Designing a minibinder for a Tsi6 family immunity protein

The target is a Tsi6 family immunity protein from Weeksellaceae: MNYKEVTTQKEYKNLLNELSVESKNFADKYPQVSIYKSIYNQINDIKNAISNNIRLSENEIYERYSIGAIAIKNFDCDQEIFGRKLQDVFGGLFEYWDMPEK

The starting binder is: SLELEIALLLKKYSVSEEKFAFATNNDIVLAETDDNGEAKPVKEYPLKDIKGVSHKEEGDEAHVKFTMKDGSSFTLIFDEDGKYELRQ

The two are predicted to dock like this:
């Protein structure tokens, strides 16, 4: 996974903000494609968990978030930055609280 | 590549949660966070229309200038907090 590109909590939060913008744009442009709204809602749910200092266990992350699976199933993550960002946000959540702030 | 250079420059200087810029496969996106904390796009520039990028640091600011294939240009000026201001 491209965890190297997200090595700090600041970078992780920035990535969440980027994905929030992109997923909302996709959901608005393609309302018939339900995965975009699902991604948008999950990204915002992660943002809320972090801002409220909710430290999810590994099992809770897998149960709560499907964005990693959505990325693999629906995007060519070698070619599509959006899919790569989804993988990085999902993978990075497991390490978020161990990342340096900056 | 030009696209990689753009993405790296934006990642380096655009560090504000309030006003930030980033690259997608197809665009440079300028975004802002509203009063409810929701990040929203303000402006998009197609990467295919960009001819080049340059940057310089002046005092506490970073100036990232994009030259367009049509001869126009725009500059993102990032302050010490990493918030952009657009100069056209």
């Amino acid at each position: 996974m491209n965890y190297k590109e997200v090595t700090t909590q600041k970078e992780y939060k920035n990535l969440l903000n980027e994905l929030s913008v992109e997923s909302k744009n996709f959901a608005d442009k393609y309302p018939q494609v339900s995965i975009y709204k699902s991604i948008y809602n999950q990204i915002n749910d992660i943002k809320n968990a972090i801002s409220n200092n909710i430290r999810l266990s590994e099992n809770e992350i897998y149960e709560r978030y499907s964005i990693g699976a959505i990325a693999i199933k629906n995007f060519d993550c070698d070619q599509e930055i959006f899919g790569r960002k989804l993988q990085d946000v999902f993978g990075g959540l497991f390490e978020y609280w161990d990342m340096p702030e900056k | 590549s030009l696209e990689l250079e753009i993405a790296l420059l934006l990642k380096k200087y655009s560090v504000s949660e309030e006003k930030f810029a980033f690259a997608t496969n197809n665009d440079i996106v300028l975004a802002e966070t509203d009063d409810n904390g929701e990040a929203k796009p303000v402006k998009e520039y197609p990467l295919k229309d960009i001819k080049g990028v340059s940057h310089k640091e002046e005092g506490d600011e970073a100036h990232v200038k994009f030259t367009m294939k049509d001869g126009s240009s725009f500059t993102l000026i990032f302050d010490e907090d990493g918030k952009y201001e657009l100069r056209q």

All structures and outcomes here are model predictions, and none comes from an experiment.

1. The starting design is our reference, the best so far. The first mutant changes three binder residues: helix residue K11 has no steady contact, loop residue E17 grazes target K13, N14 and N17, and loop residue N25 hydrogen-bonds to the backbone of target Q79 and I81 while resting against I81. Predicted gain, loss or no change from K11L+E17G+N25L? A large loss. The mutant cannot be placed reliably on the target. Leucine cannot make N25's side-chain hydrogen bonds, which may contribute.

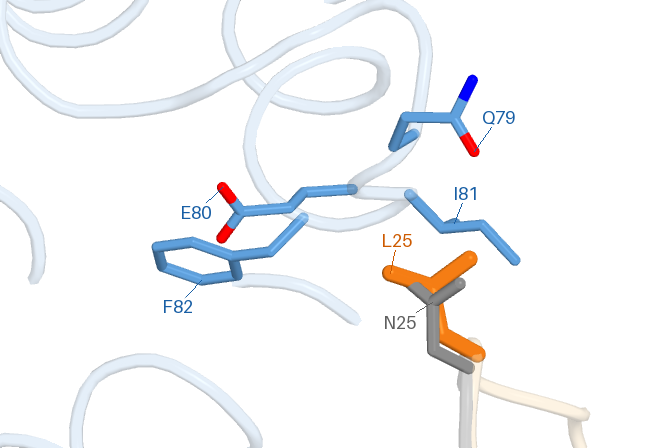
N25L overlaid on the reference pose near target Q79, E80, I81 and F82, with the old side chain gray, the new one orange and target residues blue. In every panel, a dashed line is a polar contact in that particular model; the text counts only contacts that most of the models share.

2. Say we engineered A23D+G37D+K40F into the binder. A23, in the first strand, makes a backbone hydrogen bond to target K85, while G37 and K40, in the third strand, brush target K47 and V21 respectively. Gain, loss, or no real change in predicted binding? A large loss. No dependable binding pose emerges, and the blame cannot be assigned to any one change.

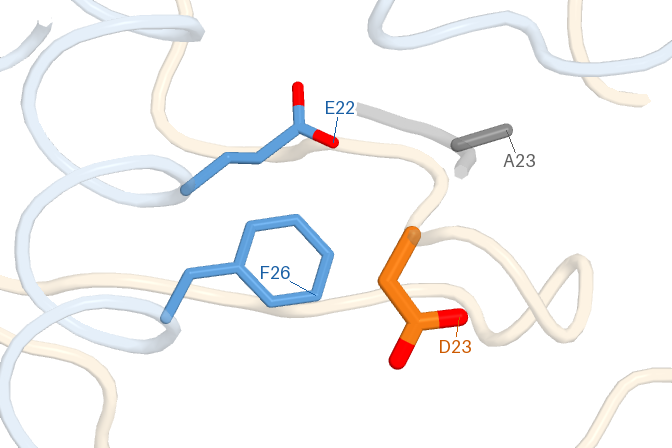
A23D overlaid on the reference pose near target E22 and F26.

3. Binder loop residue V15 hydrogen-bonds through its backbone to target K10, E17 skims target K13, N14 and N17, and N25 bonds to the backbone of target Q79 and I81. Is predicted binding preserved, improved, or reduced following V15Q+E17Y+N25F? Greatly reduced, with the pose left uncertain. Position 25 again loses its polar side chain, though the other changes could matter as much.

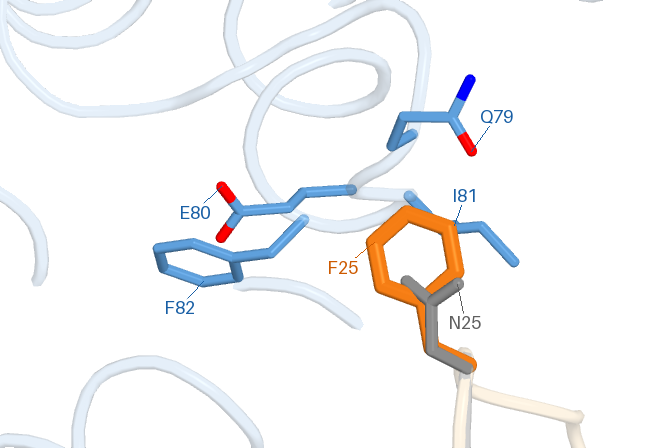
N25F overlaid on the reference pose near target Q79, E80, I81 and F82.

4. Binder F22, in the first strand, lies against target helix residues E18, V21 and E22. Predicted gain, loss or no change from F22M? A large loss. The complex no longer has a well-defined arrangement. Methionine is hydrophobic too, so the site probably depends on the shape of the flat, rigid phenyl ring.

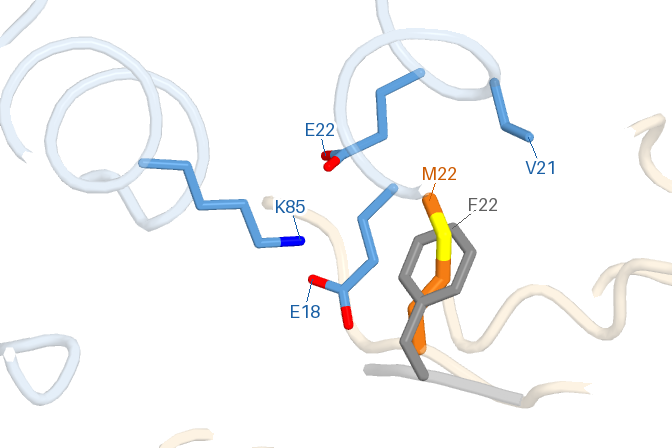
F22M with target E18, V21, E22 and K85.

5. Say we engineered K40Q into the binder, where the lysine only grazes target V21. Gain, loss, or no real change in predicted binding? A loss. Glutamine touches V21 just as lightly, so the contacts do not explain the drop.

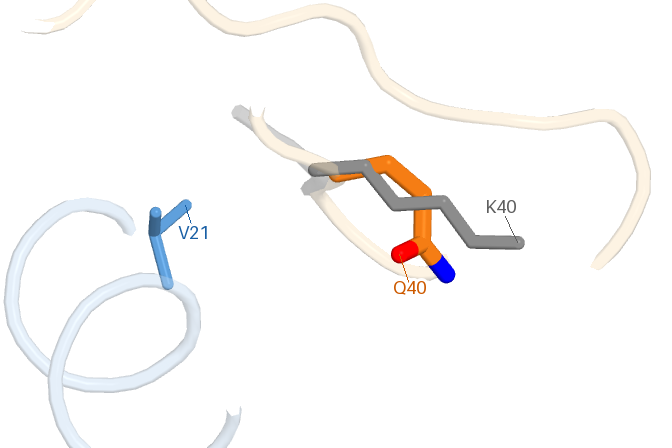
K40Q with target V21.

6. Binder F20, in the first strand, rests on target N17 and V21. A23 has its backbone bond to target K85, and G37 brushes target K47. Is predicted binding preserved, improved, or reduced following F20Y+A23K+G37S? Greatly reduced. The mutant finds no convincing position. All three residues grow, so crowding is possible, but none is tested alone.

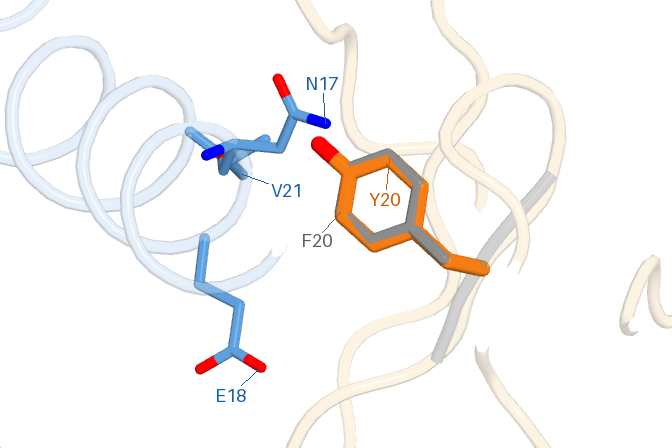
F20Y overlaid on the reference pose near target N17, E18 and V21.

7. Binder E17 makes only glancing contact with target K13, N14 and N17. Predicted gain, loss or no change from E17K? A large loss, leaving no trustworthy pose. Target K10 and K13 are nearby, so turning a negative charge positive may replace attraction with repulsion. Charges can act without close packing.

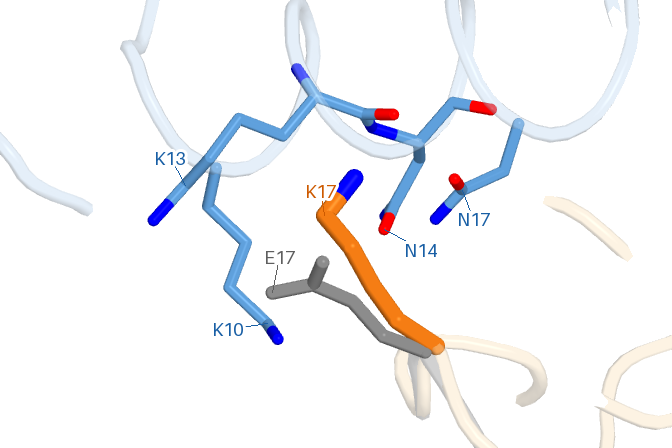
E17K overlaid on the reference pose near target K10, K13, N14 and N17.

8. Say we engineered E17R into the binder, replacing that same lightly touching glutamate. Gain, loss, or no real change in predicted binding? A large loss, and the placement is again unresolved. Arginine and lysine differ in shape but share a charge, which supports the idea that this lysine-rich patch of the target repels positive side chains.

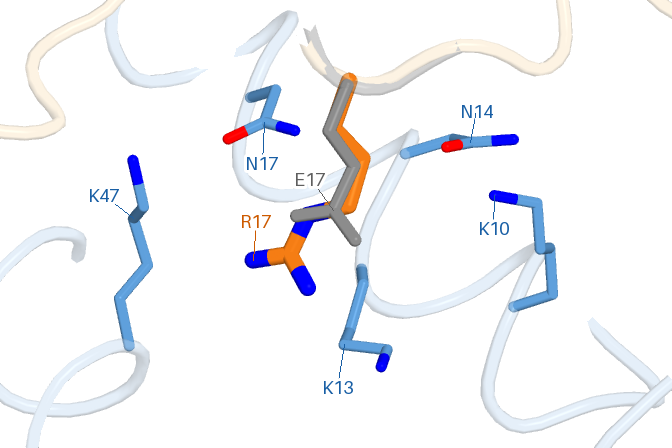
E17R overlaid on the reference pose near target K10, K13, N14, N17 and K47.

9. Binder A39, in the third strand, lightly touches target N17, S20 and V21. Is predicted binding preserved, improved, or reduced following A39G? Greatly reduced. No reliable pose remains. Such faint contacts hardly account for this, but glycine makes a backbone more flexible and may loosen the strand.

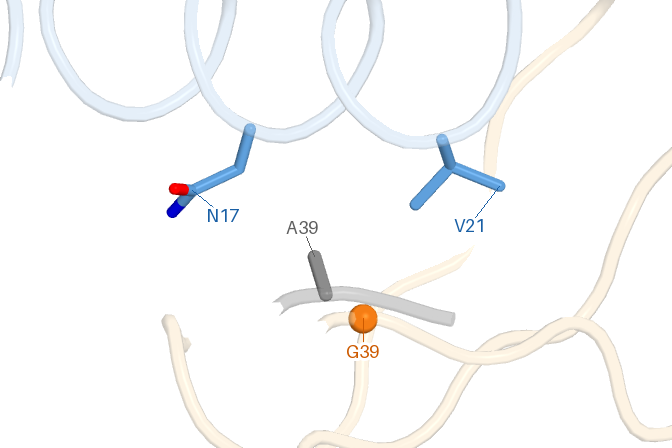
A39G with target N17 and V21.

10. Binder E38, also in the third strand, hydrogen-bonds to target Y40. Predicted gain, loss or no change from E38D? A loss. D38 has no steady contact, although binder N25 now leans on target E80. Aspartate keeps the charge but is one carbon shorter, and probably cannot reach the tyrosine.

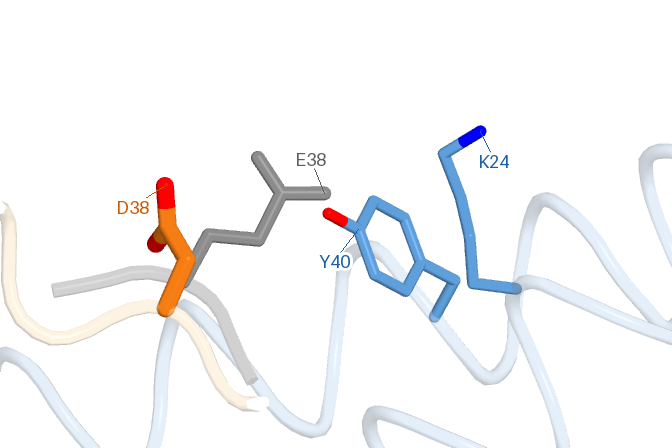
E38D with target K24 and Y40.

11. Say we engineered N25D into the binder, where the asparagine bonds to the backbone of target Q79 and I81 and rests against I81. Gain, loss, or no real change in predicted binding? A large gain, and this mutant becomes the reference. D25 nestles against target E80 and I81 and hydrogen-bonds to the backbone of I81 and F82. Those two residues begin a helix, where exposed backbone NH groups and a partial positive charge suit a carboxylate. The aspartate likely caps that helix end.

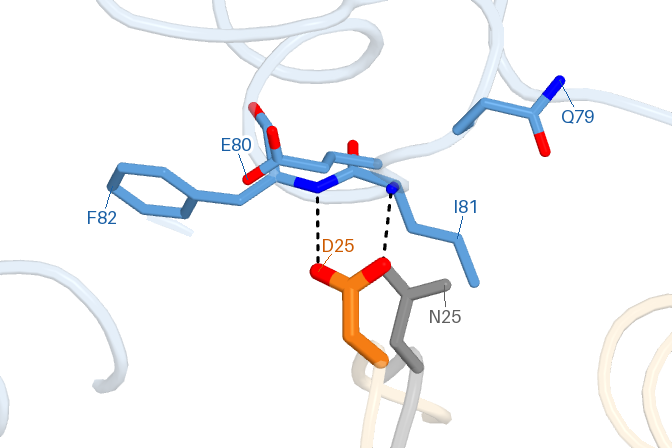
N25D with target Q79, E80, I81 and F82.

12. In the new reference, binder helix residue I6 has no steady contact, F20 lies against target N17, and A23 keeps its backbone bond to target K85. Is predicted binding preserved, improved, or reduced following I6V+F20K+A23L? Greatly reduced, with no clear pose despite D25. Trading the F20 ring for a flexible, charged chain is a plausible cause, though not an isolated one.

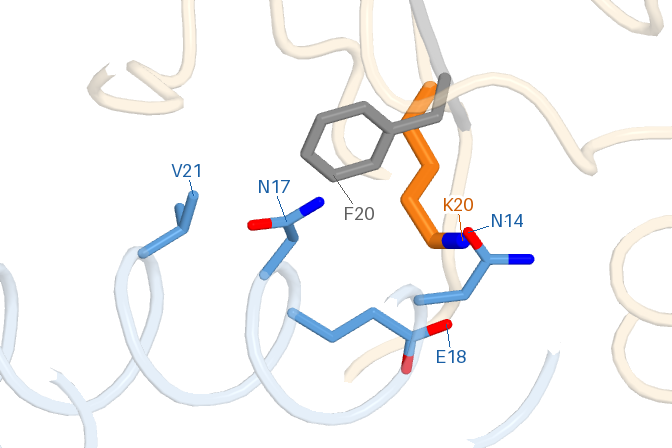
F20K overlaid on the reference pose near target N14, N17, E18 and V21.

13. Binder F22 still sits against target E18, V21 and E22. Predicted gain, loss or no change from F22Y? A large loss. Tyrosine touches the same three residues, and binder V15 even adds a backbone hydrogen bond to target N14, so the contacts offer no explanation. Perhaps the extra hydroxyl fits poorly in a site that, as F22M suggests, is particular about shape.

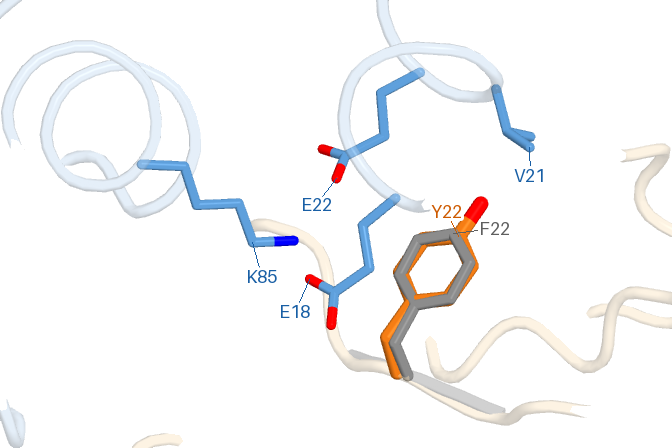
F22Y with target E18, V21, E22 and K85.

14. Say we engineered K11M+E38I+P41V into the binder. In this reference K11 touches target M1, E38 bonds to target Y40, and third-strand residue P41 rests on target V21. Gain, loss, or no real change in predicted binding? A large loss, and the binder shifts. M11 meets target L15, I38 has no steady partner, and V41 only grazes target V21 and N25. Binder L4 moves from target M1 to R84, binder A7 reaches target I81, and the bond from binder V15 to target K10 disappears. As with E38D, losing the Y40 bond may be part of the cost.

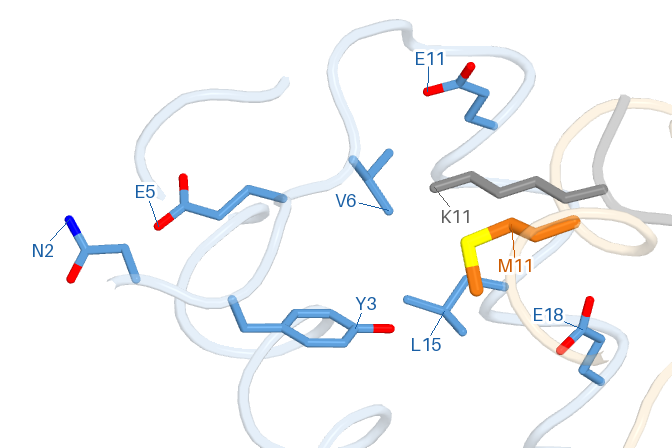
K11M with target N2, Y3, E5, V6, E11, L15 and E18.

15. Binder A23 bonds through its backbone to target K85, K40 brushes target V21, and P41 rests against that same valine. Is predicted binding preserved, improved, or reduced following A23M+K40S+P41A? Improved, and all three changes join N25D in the reference. M23 keeps the backbone bond, S40 skims target V21 and K24, and A41 skims target V21 and N25. Farther away, binder S1 and E3 gain hydrogen bonds to target N2, while binder L4 leaves target M1. The benefit may come from the binder's N-terminal end settling differently, but no single change can be credited.

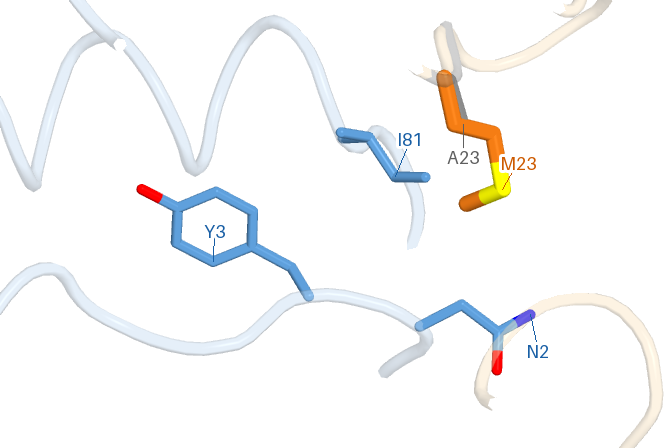
A23M with target N2, Y3 and I81.

16. Binder V15 has its backbone bond to target K10, F22 lies on target E18, V21 and E22, and loop residue T24 also touches target E22. Predicted gain, loss or no change from V15R+F22Y+T24R? A large loss, with no credible pose. F22Y is costly alone and may be sufficient here, so this says little about either arginine.

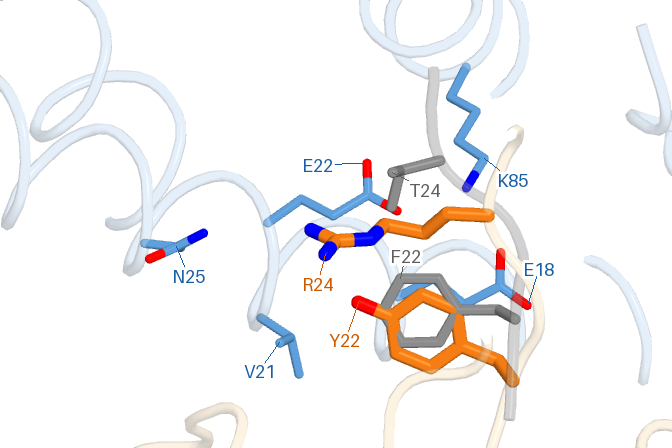
F22Y and T24R with target E18, V21, E22, N25 and K85.

17. Say we engineered K11H+E17Q+S40Q into the binder. K11 now hydrogen-bonds to the backbone of target K4 and E5 and forms a salt bridge with target E11. E17 grazes target K10 and N17, and S40 grazes target V21 and K24. Gain, loss, or no real change in predicted binding? A loss. H11 touches target K4 and hydrogen-bonds to E11, but lacks the salt bridge and both backbone bonds, while the two glutamines make only light contact. Binder M23 reaches target N2, but binder L8, V15 and A39 lose their contacts with target K4, K10 and K24 respectively. The shorter, mostly neutral histidine may be a poor substitute for lysine, although glutamine at position 40 is also unfavorable alone in mutant 5.

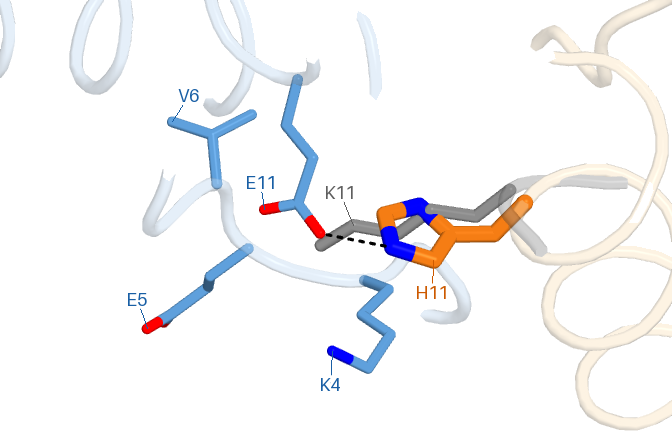
K11H with target K4, E5, V6 and E11.

The best design overall is mutant 15, which carries A23M+N25D+K40S+P41A. It is predicted to bind far better than the start, through a confidently modelled interface: SLELEIALLLKKYSVSEEKFAFMTDNDIVLAETDDNGEASAVKEYPLKDIKGVSHKEEGDEAHVKFTMKDGSSFTLIFDEDGKYELRQ

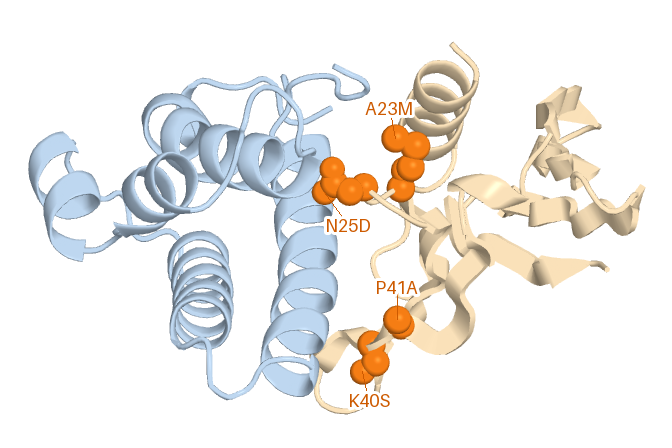
The final complex, with the target pale blue, the binder pale orange and side chains that differ from the start as orange spheres.

What does this target want from a binder? The predictions most clearly favor aspartate at binder position 25, accepting hydrogen bonds from the backbone of target I81 and F82. They favor phenylalanine at 22 against target E18, V21 and E22, and a glutamate at 38, long enough to reach target Y40 and, in the best design, form a salt bridge with target K24. With less direct evidence, they support keeping F20 against target N17 and V21, and K11 beside target E11 and the backbone of K4 and E5. Backbone hydrogen bonds from binder V15, M23 and A39 to target K10, K85 and K24, along with contacts from the binder's N-terminal end to target N2 and K4, round out the interface. Binder M23, S40 and A41 are favored as a set.

On the binder, the predictions argue against methionine or tyrosine at 22, a positive charge at 17, a shortened acid at 38, glycine at 39 and glutamine at 40. They also advise care with residues that hardly touch the target, since a single change at 17, 39 or 40 is enough to weaken the modelled binding.